# A minibinder at a helix and loop surface of dUTP diphosphatase

The target, dUTP diphosphatase: MFERVSKKEWLRALEDLKTNNPGLWNYVYAKDIKDEDYDINTIELPRRSTPFSAGYDFYAPFEINAIPGLRYLVPTGIKCRLTNIRGANAVVLENLVLKLYPRSSYGMKYGFRFINTIGVIDQDFYNNETNEGHIYIDFSVENPISIKKGDKFCQGIIENFYIFKDEIEPLNKKRTGGMGSTGK

The starting binder, 67 residues long: SYEDLTEEEKGDLYIAEKVVNYLARKMRRRGEPVTVPSLIAEAKEKTGGLFNKAVVTATKKLIRELQ

Here is the predicted structure of the unmutated complex.
């Protein structure tokens, strides 16, 4: 299920943009982000466009005016728990991952690319102690694009993965942090 | 000087410097000449004609540093 992050986490993420790159904040994000965008309830939950769509469309949480030469880190305001999945039994449910992809028209028209090519959101990222499993999009463009708040700007697909039967056990029993984003 | 610039002018220069540095690298990889006129023209196109004064300033600075 897709959920909005808490108000506390949303405000932390916007402040994090400011502290991590004050120049980009002062001269880009501060011009585009409006006072109403600080309200997490203005963010629309991801939805599929049609009954046969594989992808859930993510909506821009604020205005994004992207130009070549800059790298944009966008907190989506969204976290995802892979539960209540149609046709999934307990075994299948354990081996699902959310993958994030650019919107195809943006790639063709603007050279919109995720820094890490695609986003891989593991199930144990949800509600981690650092950022609640807050999904970020980290991207660049080759041509200017103006993305309005509420525009579809990327998509997520729930996918199945397989593991080896006789694998060496994972080093950690629990995810300790990280960013569920395309570039972090 | 930089200290005499408004916050808007500082922001325009921040953006313009990143844009012209990026475009200069792309043009070199394509084998295109990187000159003041050619880089200004490319940057004006890629910014939609925004930041033109800052683009000129940043381009002249970059080209001077490459010589």
């Amino acid at each position: 299920m897709f959920e909005r992050v808490s108000k506390k986490e949303w405000l932390r993420a916007l402040e994090d943009l400011k502290t991590n790159n004050p120049g980009l904040w002062n001269y880009v994000y501060a011009k585009d982000i409006k006072d109403e965008d600080y309200d997490i309830n203005t963010i629309e939950l991801p939805r599929r466009s049609t009954p046969f769509s594989a992808g859930y469309d993510f909506y821009a949480p604020f205005e994004i005016n992207a130009i070549p030469g800059l790298r944009y880190l966008v907190p989506t305001g969204i976290k995802c728990r892979l539960t209540n999945i149609r046709g999934a039994n307990a075994v299948v449910l354990e081996n699902l991952v959310l993958k994030l992809y650019p919107r195809s028209s943006y790639g063709m028209k603007y050279g919109f690319r995720f820094i890490n090519t695609i986003g891989v959101i593991d199930q144990d990222f949800y509600n981690n102690e650092t950022n609640e499993g807050h999904i970020y999009i980290d991207f660049s463009v080759e041509n200017p694009i103006s993305i309005k708040k509420g525009d579809k700007f990327c998509q997520g697909i729930i996918e199945n993965f397989y593991i080896f039967k006789d694998e060496i056990e994972p080093l950690n029993k629990k995810r300790t942090g990280g960013m569920g984003s395309t570039g972090k | 000087s930089y200290e005499d610039l408004t916050e808007e002018e500082k922001g325009d220069l921040y953006i313009a410097e990143k844009v012209v540095n990026y475009l200069a690298r792309k043009m070199r990889r394509r084998g295109e000449p990187v000159t003041v006129p050619s880089l200004i023209a490319e940057a004006k196109e890629k910014t939609g004609g925004l930041f033109n004064k800052a683009v000129v300033t940043a381009t002249k600075k970059l080209i001077r540093e490459l010589q």

The site spans a target helix bearing Gly23, Leu24, Tyr27 and Val28, a loop from Ile67 to Leu70, and another from Glu142 to Pro144. The binder's first helix lies across it: Lys10, Tyr14 and Ile15 meet the target helix, while Lys18, Val19 and Tyr22 meet the Ile67 loop. From the second helix, Lys46 hydrogen-bonds to target Asn143.

All structures and outcomes here come from prediction, and no affinity has been measured. Residues belong to the binder unless marked as the target's.

## The first helix and its neighbouring loops

The first candidate has phenylalanine in place of Glu7, threonine in place of Val19 and arginine in place of Leu50. It is predicted to bind more avidly than the start. Where glutamate only grazed target Tyr27, Phe7 lies against both that ring and target Asn26. Val19 rested on target Ile67; threonine, similar in shape but bearing a hydroxyl, hydrogen-bonds to the backbone of target Pro68. Arg50 brushes target Asn65, whereas leucine had no lasting partner. The credit cannot be divided, and all three are carried forward.

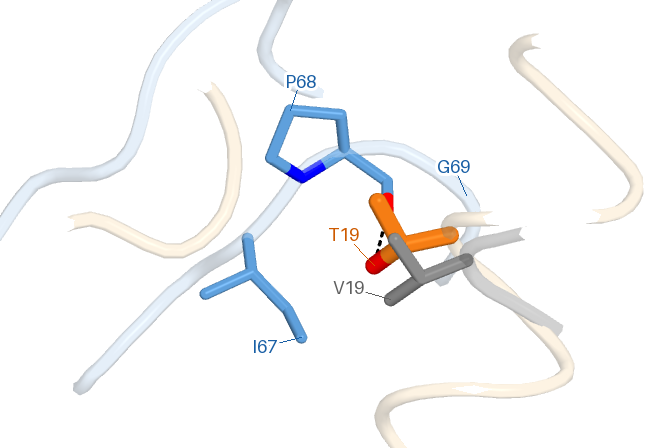
Threonine (orange) in place of Val19 (gray), beside target Ile67, Pro68 and Gly69 (blue). Throughout, dashed lines are the polar contacts of just the one model drawn; a bond that most other predictions lack is treated as absent in the text.

Next comes leucine in place of Ile15, and the predicted outcome is an improvement. Isoleucine touched target Val28 and Ile67; leucine keeps only Ile67, and Tyr14 loses target Leu24. Those losses hardly explain a gain, though leucine's greater preference for helices may help. Leu15 joins the running best.

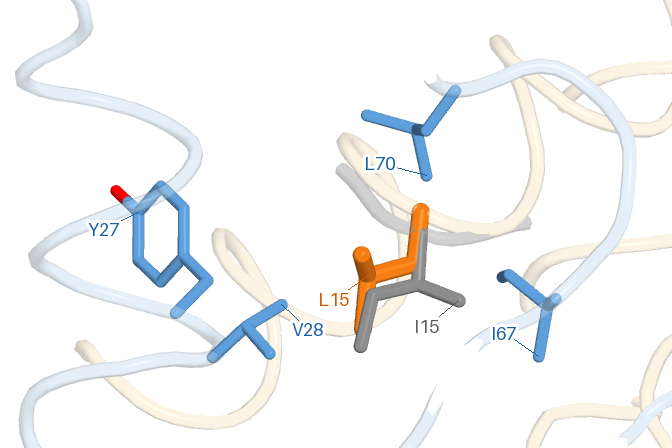
Leucine in place of Ile15, among target Tyr27, Val28, Ile67 and Leu70.

According to the structural model, methionine in place of Leu5 greatly decreases binding. Neither side chain holds a contact with the target from this loop position, so the interface offers no explanation. Leu5 stays.

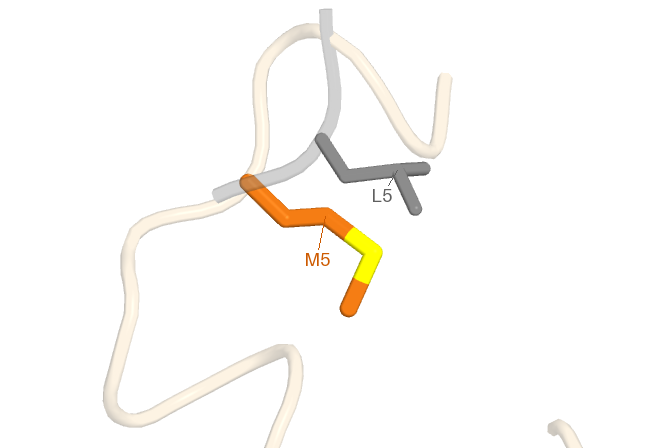
Methionine in place of Leu5, with no target residue near enough to show.

Leucine in place of Phe51 is predicted to leave binding about unchanged. Both hydrophobic side chains just reach target Ile67 from a loop, which suggests the ring adds little there. The running best keeps Phe51.

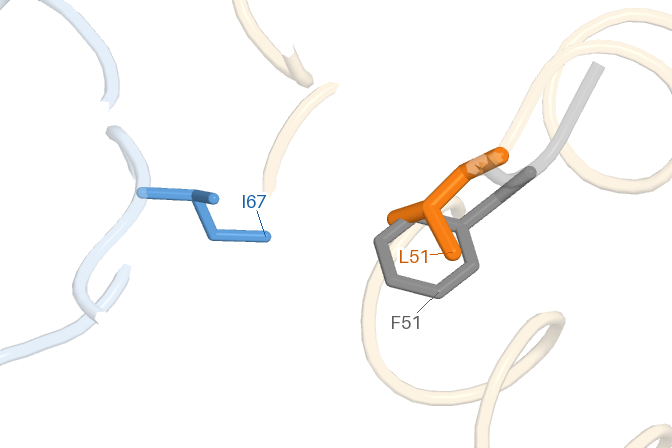
Leucine in place of Phe51, next to target Ile67.

## Along the middle of the first helix

The candidate with methionine in place of Gly11 is expected to bind far less avidly than the running best. Glycine sits just within reach of target Tyr27, and with methionine the binder has no reliable placement. The helices probably approach too closely for a long side chain, and Gly11 is retained.

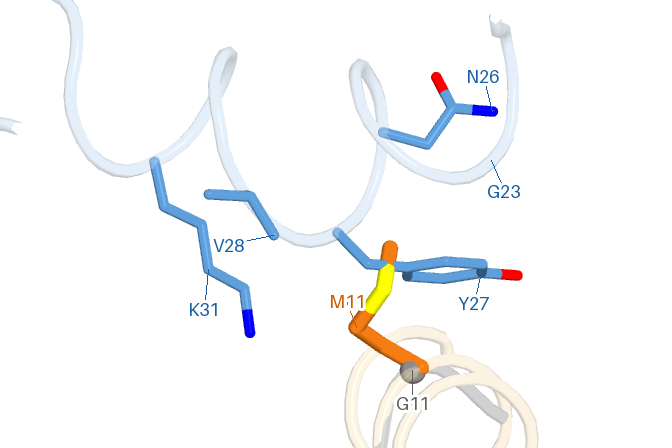
Methionine in place of Gly11, laid onto the earlier pose near target Tyr27, Val28 and Lys31.

With serine in place of Glu17, the computed outcome is an improvement. Neither residue engages the target steadily, so any benefit from removing the charge or shortening the side chain is presumably indirect. Ser17 is carried forward. In this new running best, Leu15 reaches target Val28 as well as Ile67.

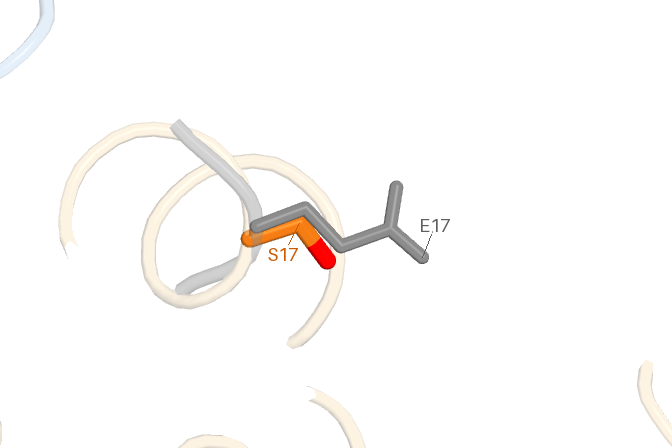
Serine in place of Glu17, with no target residue close enough to appear.

In the model, leucine in place of Lys18 sharply decreases binding. Lysine lies against target Leu70, so a hydrophobic replacement might seem natural, yet the complex becomes uncertain. Lysine may suit this spot because its flexible stem can cover the target leucine while its charge stays in water. It is kept.

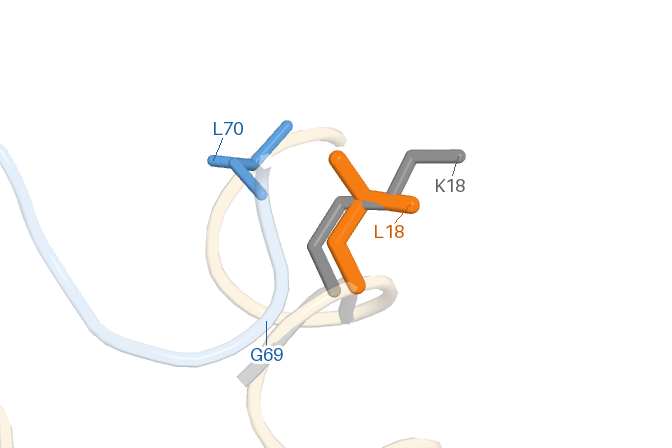
Leucine in place of Lys18, superimposed on the earlier pose by target Gly69 and Leu70.

Histidine in place of Gly11 is predicted to weaken binding severely. Glycine's glancing contact with target Tyr27 gives way to no dependable arrangement at all. A polar ring fares like methionine, pointing to bulk as the likely problem, and glycine stays.

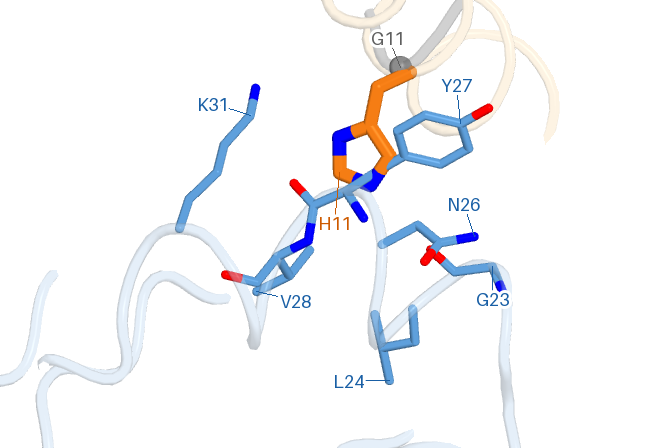
Histidine in place of Gly11, set on the earlier pose facing target Gly23, Tyr27 and Val28.

## Around the target's Ile67 and Glu142 loops

The candidate with tyrosine in place of Arg50 is predicted to bind much less avidly than the running best. Arginine skims target Asn65 and Ile67, while the tyrosine version cannot be docked with confidence. Such light contacts explain little, although a rigid ring may fit this loop less easily than arginine or the original leucine. Arg50 remains.

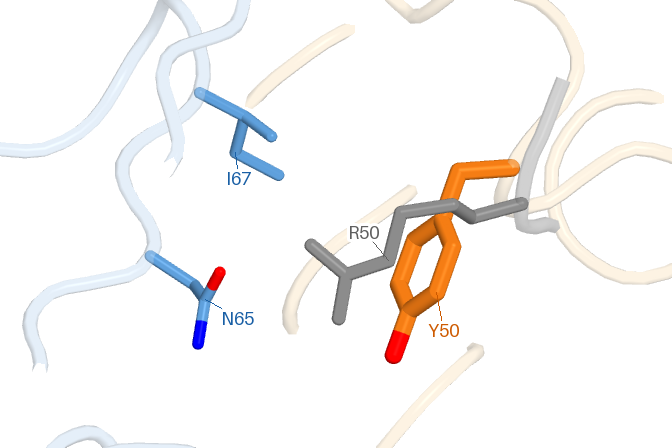
Tyrosine in place of Arg50, laid onto the earlier pose beside target Asn65 and Ile67.

Another candidate combines phenylalanine in place of Lys18 with glutamine in place of both Tyr22 and Lys26. The predicted outcome is a steep decline. In the running best, Lys18 covers target Leu70, Tyr22 lies over target Pro68, Gly69 and Glu142 while hydrogen-bonding to that glutamate, and Lys26 forms a salt bridge to it. Glutamine offers neither ring nor charge, but with no trustworthy complex the blame cannot be assigned. None of these is adopted.

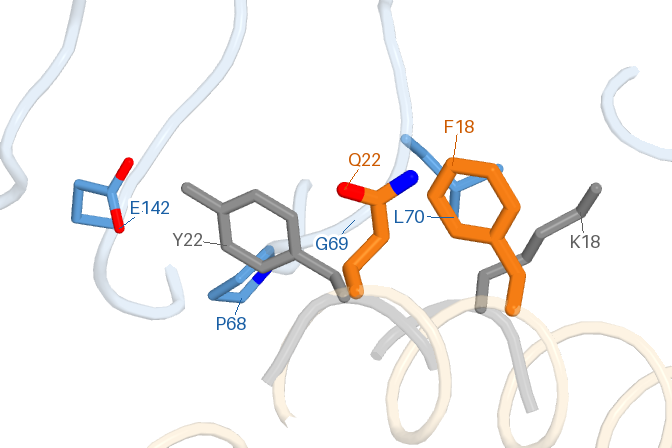
Glutamine in place of Tyr22 and phenylalanine in place of Lys18, overlaid on the earlier pose with target Pro68, Gly69, Leu70 and Glu142.

According to the model, histidine in place of Phe7, arginine in place of Lys26 and isoleucine in place of Lys46 together decrease binding greatly. No clear binding mode remains. Lys46 rested on target Pro68 and hydrogen-bonded to target Asn143 and the Glu142 backbone, bonds an isoleucine side chain cannot make. That is a plausible cause, but histidine also puts a more polar ring by target Tyr27, and arginine could reshape the salt bridge to target Glu142. The running best stands.

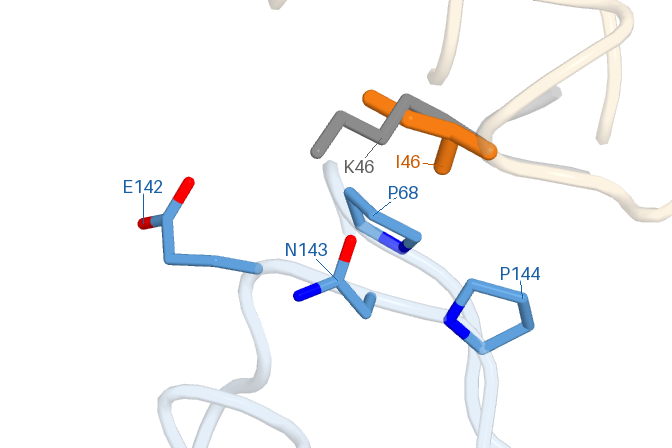
Isoleucine in place of Lys46, placed on the earlier pose near target Pro68, Glu142, Asn143 and Pro144.

## The Tyr27 face and the rim by Pro144

Tyrosine in place of Phe7, phenylalanine in place of Tyr14 and serine in place of Thr47 are together predicted to weaken binding substantially. Tyr7 keeps target Tyr27 and trades packing against target Asn26 for a hydrogen bond to its backbone. Phe14 retains its predecessor's partners and adds target Leu24. Ser47 still grazes target Pro144 but no longer Ile67. Elsewhere, Leu15 loses target Val28 and Lys46 stops resting on target Pro68, so these conservative substitutions may collectively shift the binder's seating. They are dropped.

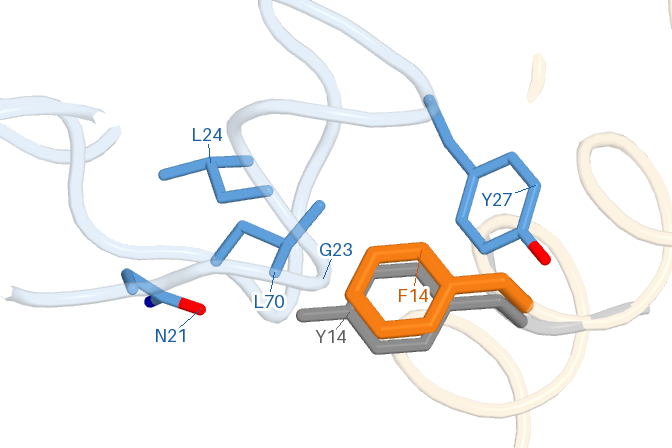
Phenylalanine in place of Tyr14, among target Gly23, Leu24, Tyr27 and Leu70.

The candidate with arginine in place of Lys10, valine in place of Leu15 and tyrosine in place of Gly48 is expected to bind far less avidly than the running best. Arg10, like lysine, only brushes target Tyr27. The shorter Val15 holds target Ile67 but loses Val28. Tyr48 turns a faint contact with target Pro144 into packing and a backbone hydrogen bond, while Tyr22 loses its bond to target Glu142. The gain at the rim apparently does not compensate, and the set is discarded.

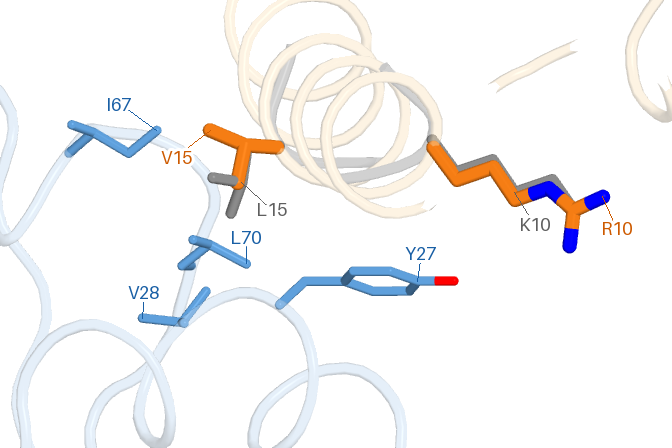
Valine in place of Leu15 and arginine in place of Lys10, with target Tyr27, Val28, Ile67 and Leu70.

For valine in place of Gly11, the computed outcome is a large decline. The binder again finds no convincing position. Even this compact branched side chain seems too much opposite target Tyr27, consistent with methionine and histidine, so Gly11 is kept.

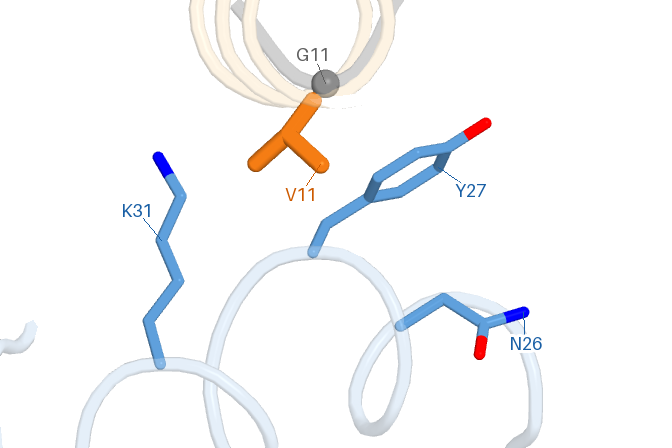
Valine in place of Gly11, near target Asn26, Tyr27 and Lys31.

The model has alanine in place of Tyr14 decreasing binding drastically. Tyrosine spans target Gly23, Tyr27 and Leu70, linking the target's helix to its loop, and with only a methyl group left the complex is poorly defined. The broad ring probably fills space that alanine leaves empty. Tyr14 stays.

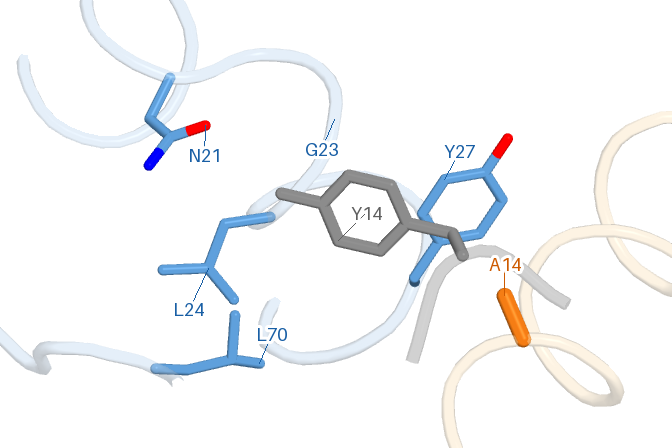
Alanine in place of Tyr14, facing target Gly23, Leu24, Tyr27 and Leu70.

## The flanks of the interface

Threonine in place of Phe7, valine in place of Glu8 and proline in place of Tyr22 are jointly predicted to weaken binding greatly. They remove the ring against target Tyr27, Glu8's salt bridge to target Lys31 and the ring over target Pro68; proline also tends to break helices. Any of these could explain the lack of a credible complex, and none is kept.

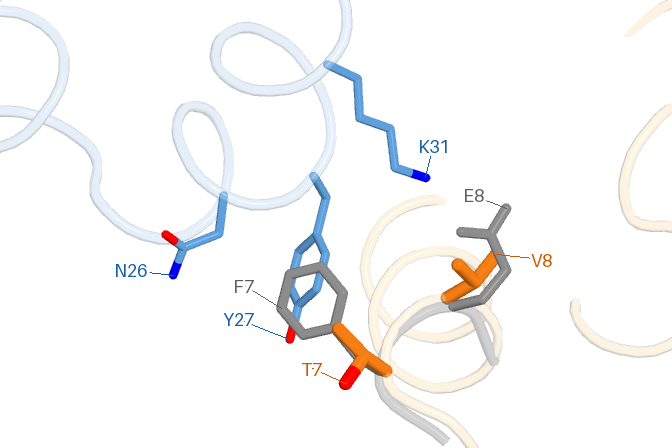
Threonine in place of Phe7 and valine in place of Glu8, laid onto the earlier pose by target Asn26, Tyr27 and Lys31.

The candidate with isoleucine in place of Thr47 is predicted to bind much less avidly than the running best. Threonine lightly touches target Ile67 and Pro144, whereas isoleucine leaves the docking unresolved. Extra bulk or the missing hydroxyl could matter, but the contacts do not say. Thr47 is retained.

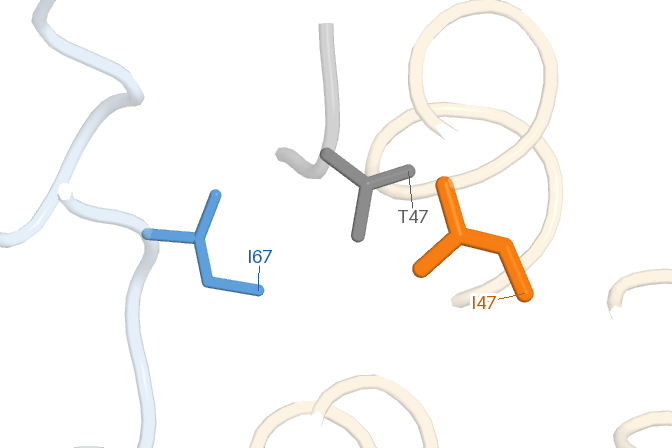
Isoleucine in place of Thr47, superimposed on the earlier pose next to target Ile67.

With tryptophan in place of Phe7, histidine in place of Tyr22 and glutamine in place of Arg50, the modelled outcome is a steep decline. No reliable complex emerges. Tryptophan may crowd target Asn26 and Tyr27, histidine may fall short of target Glu142, and glutamine removes a charge near target Asn65. These effects cannot be separated, and the running best is unchanged.

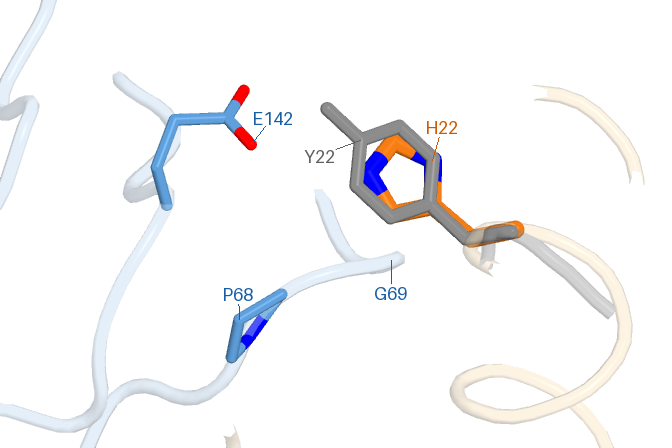
Histidine in place of Tyr22, overlaid on the earlier pose with target Pro68, Gly69 and Glu142.

## What this surface asks of a binder

The best design overall: SYEDLTFEEKGDLYLASKTVNYLARKMRRRGEPVTVPSLIAEAKEKTGGRFNKAVVTATKKLIRELQ

It differs from the start at Phe7, Leu15, Ser17, Thr19 and Arg50, and is predicted to bind far better, through a confidently modelled interface.

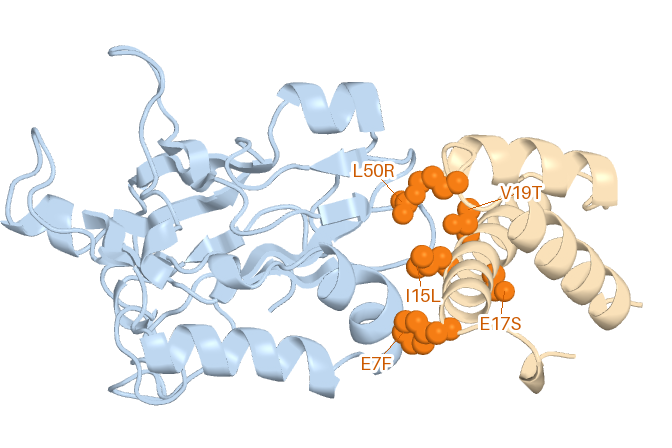
The final complex, with the target pale blue, the binder pale orange and the side chains that differ from the start as orange spheres.

The predictions favor a first helix that sits close against the target, with glycine at position 11 and a large ring at 14 bridging target Gly23, Tyr27 and Leu70. They prefer leucine to isoleucine at 15, by target Val28 and Ile67, and lysine to leucine at 18, over target Leu70. Away from direct contact, they favor serine over glutamate at 17.

The favored design also sets Phe7 against target Asn26 and Tyr27, Thr19 on the target Pro68 backbone, and Tyr22 over target Pro68, Gly69 and Glu142. Complementary charges flank these, Glu8 with target Lys31 and Lys26 with target Glu142, while Lys46 hydrogen-bonds to the target's Glu142 backbone and Asn143. These residues were changed only in groups, so their individual worth is less certain.

The predictions argue against bulk at 11, alanine at 14, isoleucine at 47, tyrosine at 50 and even methionine at 5, which makes no steady contact. They also suggest that a new contact is of little value when it comes with a loosening of those already in place.